The binder, an antibody Fv, covers two helical stretches of a DUF465 domain-containing protein from Gammaproteobacteria, along with the loop that joins them. This surface mixes aliphatic side chains with polar and charged ones, many of them acidic.

Target sequence: MLSTEQSEAFMLGEDHSLLKEFPEYKDTIAKLINVDDAFAKDTKHYNTLDKEIRELELQDSPIGDESMHQLKHDRAELKNALHHRLIAGN

Starting design: VH: EVTLKESGPALVKPTQTLTLTCTFSGFSLDTVLIGVGWIRQPPGKALEWLANIGLFDHKLYNPSLKNRLTISKDTSKNQVVLTMTNMDPVDTATYYCARIARWTFDVWGQGTMVTVSS VL: DIQMTQSPSSLSASVGDRVTITCLASEDISNELAWYQQKPGKAPKLLIYAASSLQSGVPSRFSGSGSGTDYTLTISSLQPEDFATYYCQQYKTRSYTFGGGTKVEIK

In silico complex, binder last:
Amino acid sequence: MLSTEQSEAFMLGEDHSLLKEFPEYKDTIAKLINVDDAFAKDTKHYNTLDKEIRELELQDSPIGDESMHQLKHDRAELKNALHHRLIAGN
Amino acid sequence: EVTLKESGPALVKPTQTLTLTCTFSGFSLDTVLIGVGWIRQPPGKALEWLANIGLFDHKLYNPSLKNRLTISKDTSKNQVVLTMTNMDPVDTATYYCARIARWTFDVWGQGTMVTVSS
Amino acid sequence: DIQMTQSPSSLSASVGDRVTITCLASEDISNELAWYQQKPGKAPKLLIYAASSLQSGVPSRFSGSGSGTDYTLTISSLQPEDFATYYCQQYKTRSYTFGGGTKVEIK
């Protein structure tokens, strides 16, 4: 974690959610981002989606239950796909 | 700067299929919580939502029209396409595309007038 | 579908007046409501989202309030450029609905 004095929203939604979830794959993540465009794109989506979900959860009822459920489902599917790729690329 | 522009025929005959293209710039549909929606407005009447499309190809349709509507995207071309089948004179309206950001329509195209008549 | 009832359908006001427009939802929409402004011959413009949050670039004389089923757009001191039609729109459900509009005309 690159800790600096930053806004609460920035700290909650930093672009390294995948690394926080799978710290043991640090080197594999760094390599795949540079050589696998699909992995890099999916990592960006996962990190951004996780940030947005956490930000929404901090707000009092900001969206409907169906919309939140869809976001969390999308995050879970991304996480699973990325984890599979990390295992394969290790 | 975010912009959107609608294109398609100005005149359509009853029973024909309308195809509208939204071409946009300044954002990507490959972005979380970003999408494009279509809204229409008959002359002198209220706005009516038609369809949305977002990341992961999530599609929403107005339930009263869903059997007539198909929405699709080409992220590499920054385009969204709406198809509406079996056009009728009551479908005469200005058709807008708009960017969806966090479920609201924050930037709109100028609109395109579509007249349905024989 | 959630029905959105706007009132009044039209109103006449003078520059400097405080204008209040209401929007009634047929069921609780939990502040998932937007307000749009539309001038003749132009596309709508987003003013307010989440019932009370001001969109960037919108003058501070516009404000939104309300909760549950009852929502209000207020223009604290009407300006010449504010004569337009205003629409509310709920996004609580996956079937978005707009109100019928409120036309604000010069007195």

Every structure and outcome here is computed, and none is measured. Binder residues are marked HC (heavy chain) or LC (light chain), unmarked residues belong to the target, and numbering is sequential along each chain. Each trial modifies the best design so far, called the reference, and is compared with it.

## Trial 1

HC V32 rests against target H45, T48 and L49, HC H58 hydrogen-bonds to Q70 and D74, and HC R102 forms a salt bridge with E52. What does HC V32T + HC H58Y + HC R102F do?

Result: The variant greatly underperforms in silico, and no reliable bound structure emerges. Losing the positive charge opposite E52 may contribute, but the effects of these replacements cannot be separated.

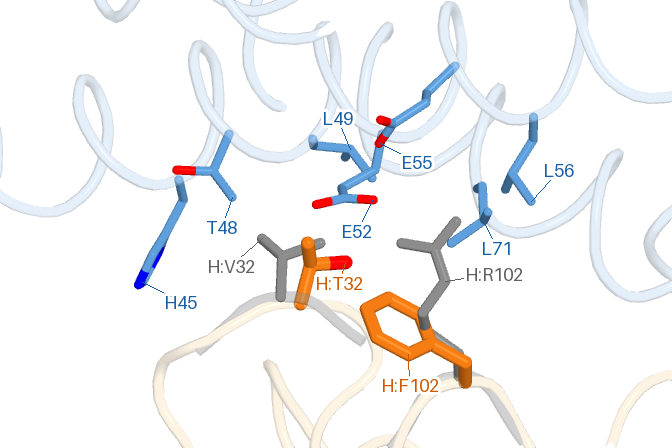
HC V32T and HC R102F are overlaid on the reference pose, with old side chains in gray, new ones in orange and target residues, including H45, T48, L49 and E52, in blue. Here and below, any dashes link polar atoms that lie close in one sampled model; only those that persist from model to model count as bonds in the text.

## Trial 2

HC D30 pairs with the charge of target K41 and hydrogen-bonds to H45. HC V32 lies on H45, T48 and L49, and HC H58 bonds to Q70 and D74. How does HC D30E + HC V32P + HC H58F fare?

Result: It is expected to be a much weaker binder, and its position on the target is uncertain. Phenylalanine cannot make histidine's side-chain hydrogen bonds, proline restricts the backbone and glutamate moves the charge outward, so any of them could be responsible.

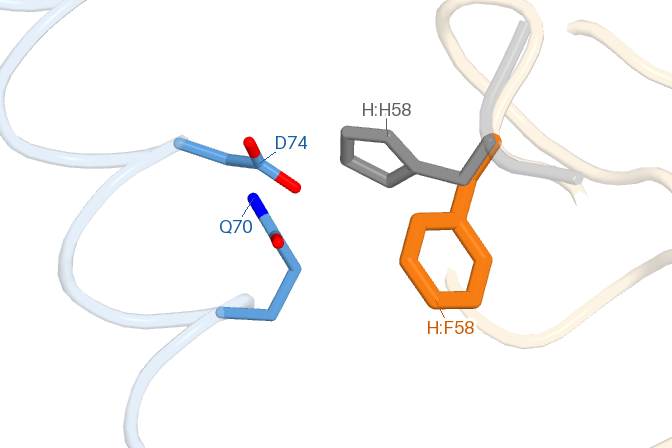
HC H58F is overlaid on the reference pose beside target Q70 and D74.

## Trial 3

LC R94 leans against target E66. What follows from LC R94F?

Result: The replacement is predicted to diminish binding sharply in this reference, leaving no dependable pose. The old contact with E66 does not by itself explain so large an effect.

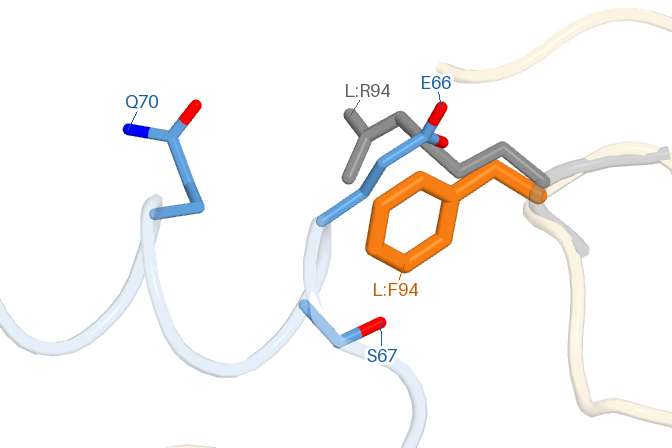
LC R94F is superimposed on the reference pose near target E66, S67 and Q70.

## Trial 4

HC L33 touches target E52 and L71. What is the effect of HC L33V?

Result: In silico, this design underperforms by a wide margin and cannot be placed with confidence. Valine is also hydrophobic, but it is shorter and branches nearer the backbone, so it may fail to reach L71.

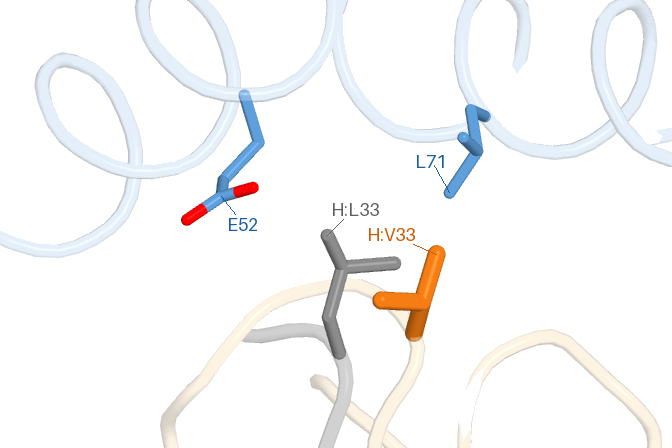
HC L33V is shown with target E52 and L71.

## Trial 5

HC W103 lies against target L56, I63, S67 and L71. How does HC W103D compare?

Result: It is predicted to boost binding and becomes the reference. HC D103 hydrogen-bonds to S67 and the backbone of G64, where the target's loop leads into a helix. The start of a helix exposes backbone NH groups and tends to welcome negative charge, which may explain why a small carboxylate does better than a large ring. Elsewhere, HC R102 gains contact with I63, and HC V32 exchanges H45 for E52.

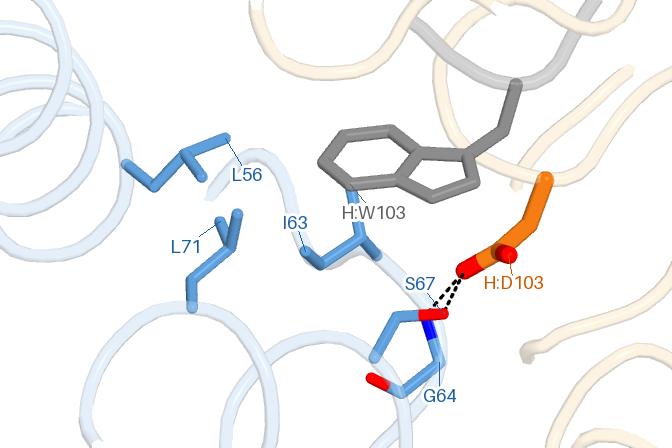
HC W103D is shown among target L56, I63, G64, S67 and L71.

## Trial 6

HC L33 now contacts target I63 and L71, HC D103 bonds to G64 and S67, and LC T93 rests on E66. What happens with HC L33H + HC D103Y + LC T93H?

Result: Much weaker binding is expected, and the modelled complex is too uncertain to read. Replacing the aspartate with a bulky ring is a plausible cause, although either histidine could share the blame.

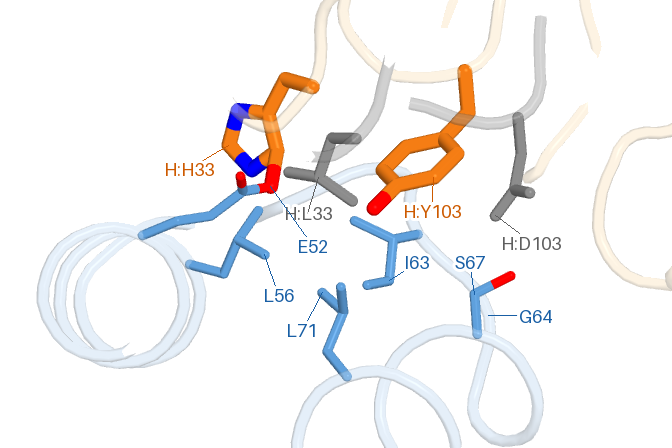
HC L33H and HC D103Y appear with target residues including I63, G64, S67 and L71.

## Trial 7

HC D103 hydrogen-bonds to target S67 and the G64 backbone. What does HC D103T change?

Result: The variant underperforms the reference in silico. HC T103 sits against I63 without the aspartate's hydrogen bonds, while LC T93 loses contact with E66 and LC R94 loses its bond to Q70. A neutral hydroxyl apparently cannot stand in for the carboxylate.

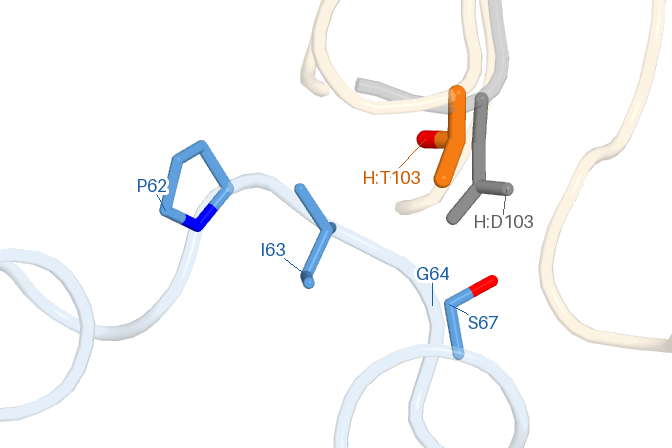
HC D103T is shown beside target P62, I63, G64 and S67.

## Trial 8

HC L33 contacts target I63 and L71, LC R94 lies along E66 and Q70 and hydrogen-bonds to them, and LC Y96 grazes S67. How does HC L33P + LC R94L + LC Y96M perform?

Result: The combination is predicted to diminish binding. HC P33 only brushes E52 and L56, and LC M96 makes no lasting contact. LC L94 keeps the backbone hydrogen bond with E66 and rests on E66 and S67. HC D30 loses its bond to H45, and HC V32 moves from T48 and L49 toward L71. This suggests that proline disturbs the loop they share, though the trial does not isolate it.

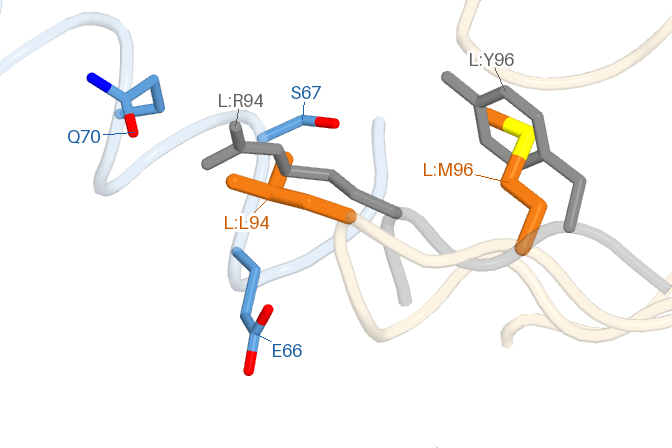
LC R94L and LC Y96M are drawn with target E66, S67 and Q70.

## Trial 9

LC Y91 sits against target I63. What comes of LC Y91R?

Result: This is expected to be a far weaker binder. LC R91 still touches I63 and adds hydrogen bonds to the backbone of S61 and P62, but LC E32 loses its packing against I63, as does LC T93 against E66. The new bonds may not repay the cost of putting a flexible, charged side chain beside a hydrophobic residue.

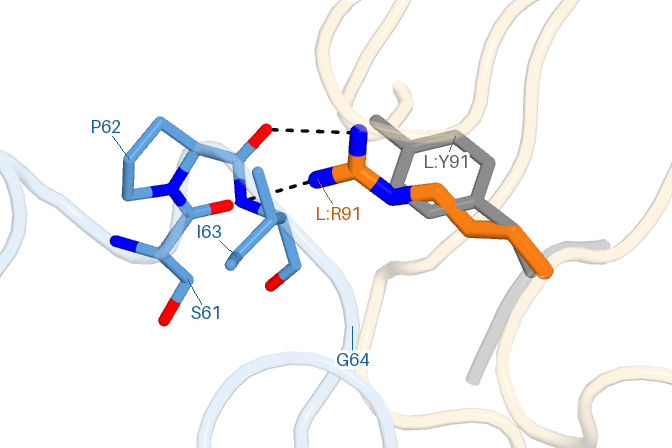
LC Y91R is shown along target S61, P62, I63 and G64.

## Trial 10

HC D103 bonds to target G64 and S67. Where does HC D103G leave the design?

Result: It underperforms heavily in silico, with no trustworthy pose. Glycine has no side chain to make those bonds and may also loosen the binder's loop.

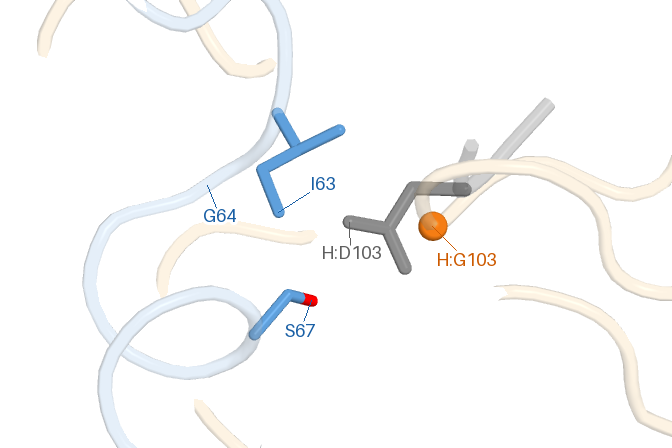
HC D103G appears next to target I63, G64 and S67.

## Trial 11

In the current reference, LC R94 lies against target E66 and Q70, with a backbone hydrogen bond to E66 and a hydrogen bond to Q70. What does LC R94F do here?

Result: The variant outperforms the reference in silico and takes its place, carrying HC W103D forward. LC F94 keeps the backbone bond and lies against E66 and S67. HC D30 regains a backbone bond with H45 and HC F56 reaches L49, while the salt bridge from LC K92 to D65 and the contact of LC T93 with E66 are lost.

The same replacement fares poorly in trial 3, and the two backgrounds differ only at HC 103. The aspartate there probably seats the binder so that the phenyl ring can fit against the helix.

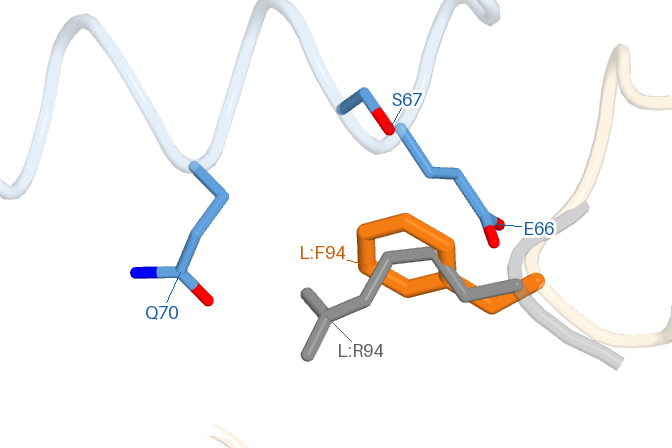
LC R94F is shown with target E66, S67 and Q70.

## Trial 12

With LC F94 in place, HC D103 still bonds to target G64 and S67. How does HC D103T fare in this setting?

Result: It is predicted to diminish binding greatly, and no convincing pose is found. The direction matches trial 7, supporting the inference that this site prefers a carboxylate.

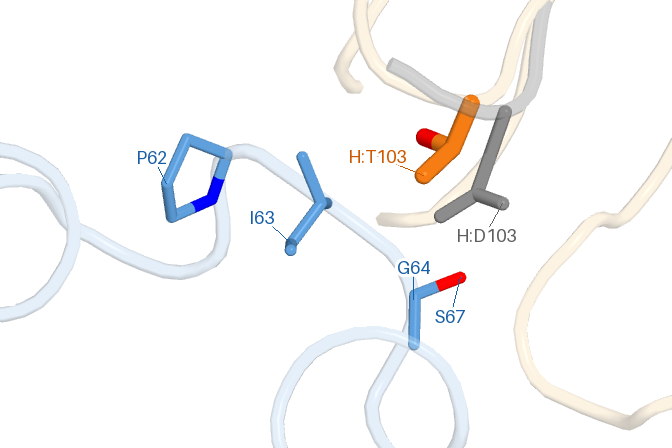
HC D103T is overlaid on the reference pose near target P62, I63, G64 and S67.

## Trial 13

LC E32 touches target S61, I63 and G64 and hydrogen-bonds to the backbone of D65, close to that residue's negative charge. What is the effect of LC E32L?

Result: Predicted binding is essentially unchanged, and the reference stays. LC L32 rests on P62 and I63. The salt bridge from LC K92 to D65 returns, while LC Y91 loses contact with I63. Relief from charge repulsion may roughly offset the lost hydrogen bond.

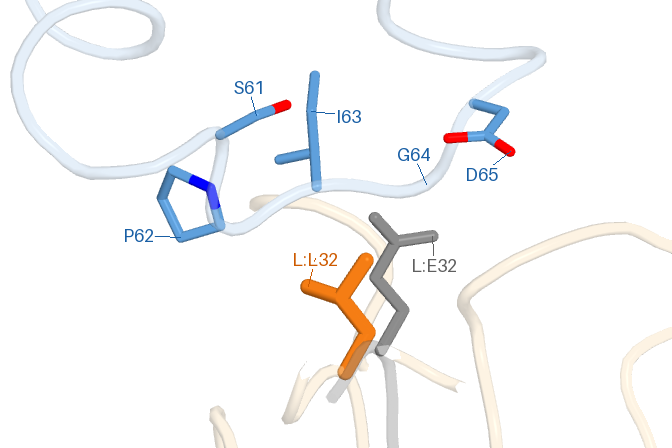
LC E32L is drawn beside target S61, P62, I63, G64 and D65.

## Trial 14

HC L33 contacts target L71, LC Y91 contacts I63, and LC T93 only skims E66. What happens with HC L33I + LC Y91L + LC T93Y?

Result: A much weaker binder is expected, with no reliable structure of the complex. Isoleucine branches near the backbone like the valine of trial 4 and may fit poorly, but either light-chain replacement could matter as much.

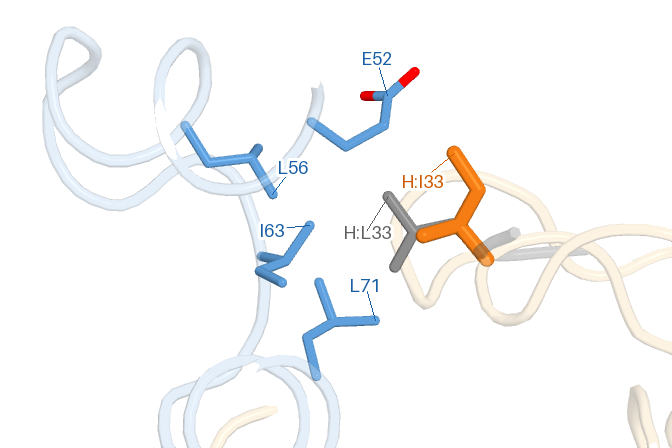
HC L33I is superimposed on the reference pose among target E52, L56, I63 and L71.

## Trial 15

Neither HC L60 nor HC I100 touches the target consistently. LC E32 lies on target S61, I63 and G64 and bonds to the backbone of the like-charged D65. How does HC L60Y + HC I100V + LC E32S compare?

Result: It is expected to be a stronger binder and becomes the reference. HC Y60 hydrogen-bonds to Q70, HC V100 makes no lasting contact, and LC S32 just brushes I63 and G64. LC Y91 gains a bond to the P62 backbone, and LC T93 settles against E66 again. Tyrosine's longer reach and the removal of an acid near D65 may both help, but no single replacement can be credited.

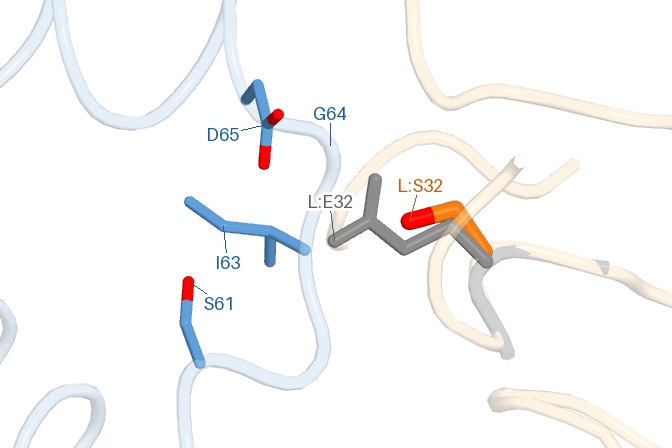
LC E32S is shown with target S61, I63, G64 and D65.

## The best design

The overall best carries HC L60Y + HC I100V + HC W103D + LC E32S + LC R94F. It far outperforms the starting design in silico, and its interface is predicted with moderate confidence.

Final design: VH: EVTLKESGPALVKPTQTLTLTCTFSGFSLDTVLIGVGWIRQPPGKALEWLANIGLFDHKYYNPSLKNRLTISKDTSKNQVVLTMTNMDPVDTATYYCARVARDTFDVWGQGTMVTVSS VL: DIQMTQSPSSLSASVGDRVTITCLASEDISNSLAWYQQKPGKAPKLLIYAASSLQSGVPSRFSGSGSGTDYTLTISSLQPEDFATYYCQQYKTFSYTFGGGTKVEIK

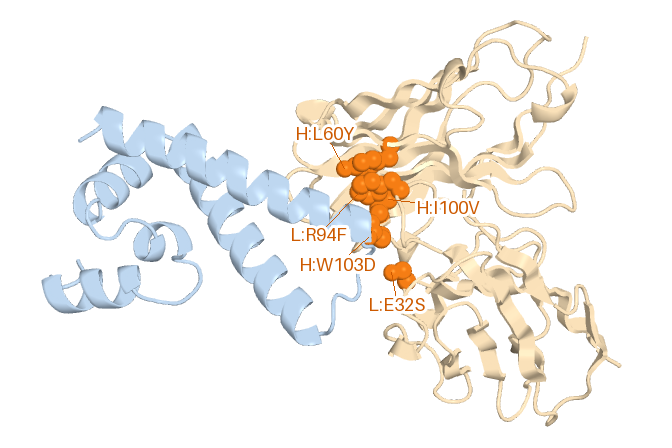
The whole final complex is shown with the target in pale blue, the binder in pale orange and the side chains that differ from the start as orange spheres.

## What this target wants

The predictions favor aspartate at HC 103, bonding to target G64 and S67 where loop meets helix. Tryptophan, threonine and glycine all do less well there. With that aspartate present, they favor phenylalanine at LC 94, lying across E66, S67 and Q70. They also prefer leucine to valine at HC 33, against L71, and tyrosine to arginine at LC 91, against I63.

Other preferences are less certain because they rest on grouped replacements. The best model pairs HC D30 with K41 and HC R102 with E52, and sets the small hydrophobic HC V32 against T48, L49 and E52. It places hydrogen-bonding rings at HC 58, facing Q70 and D74, and at HC 60, facing Q70. LC 32 appears tolerant and does not need its negative charge.

The predictions argue against removing the carboxylate at HC 103, shortening HC 33 or placing a positive charge at LC 91. They also caution against changing several established contacts at once, and against assuming that a replacement behaves alike in every background.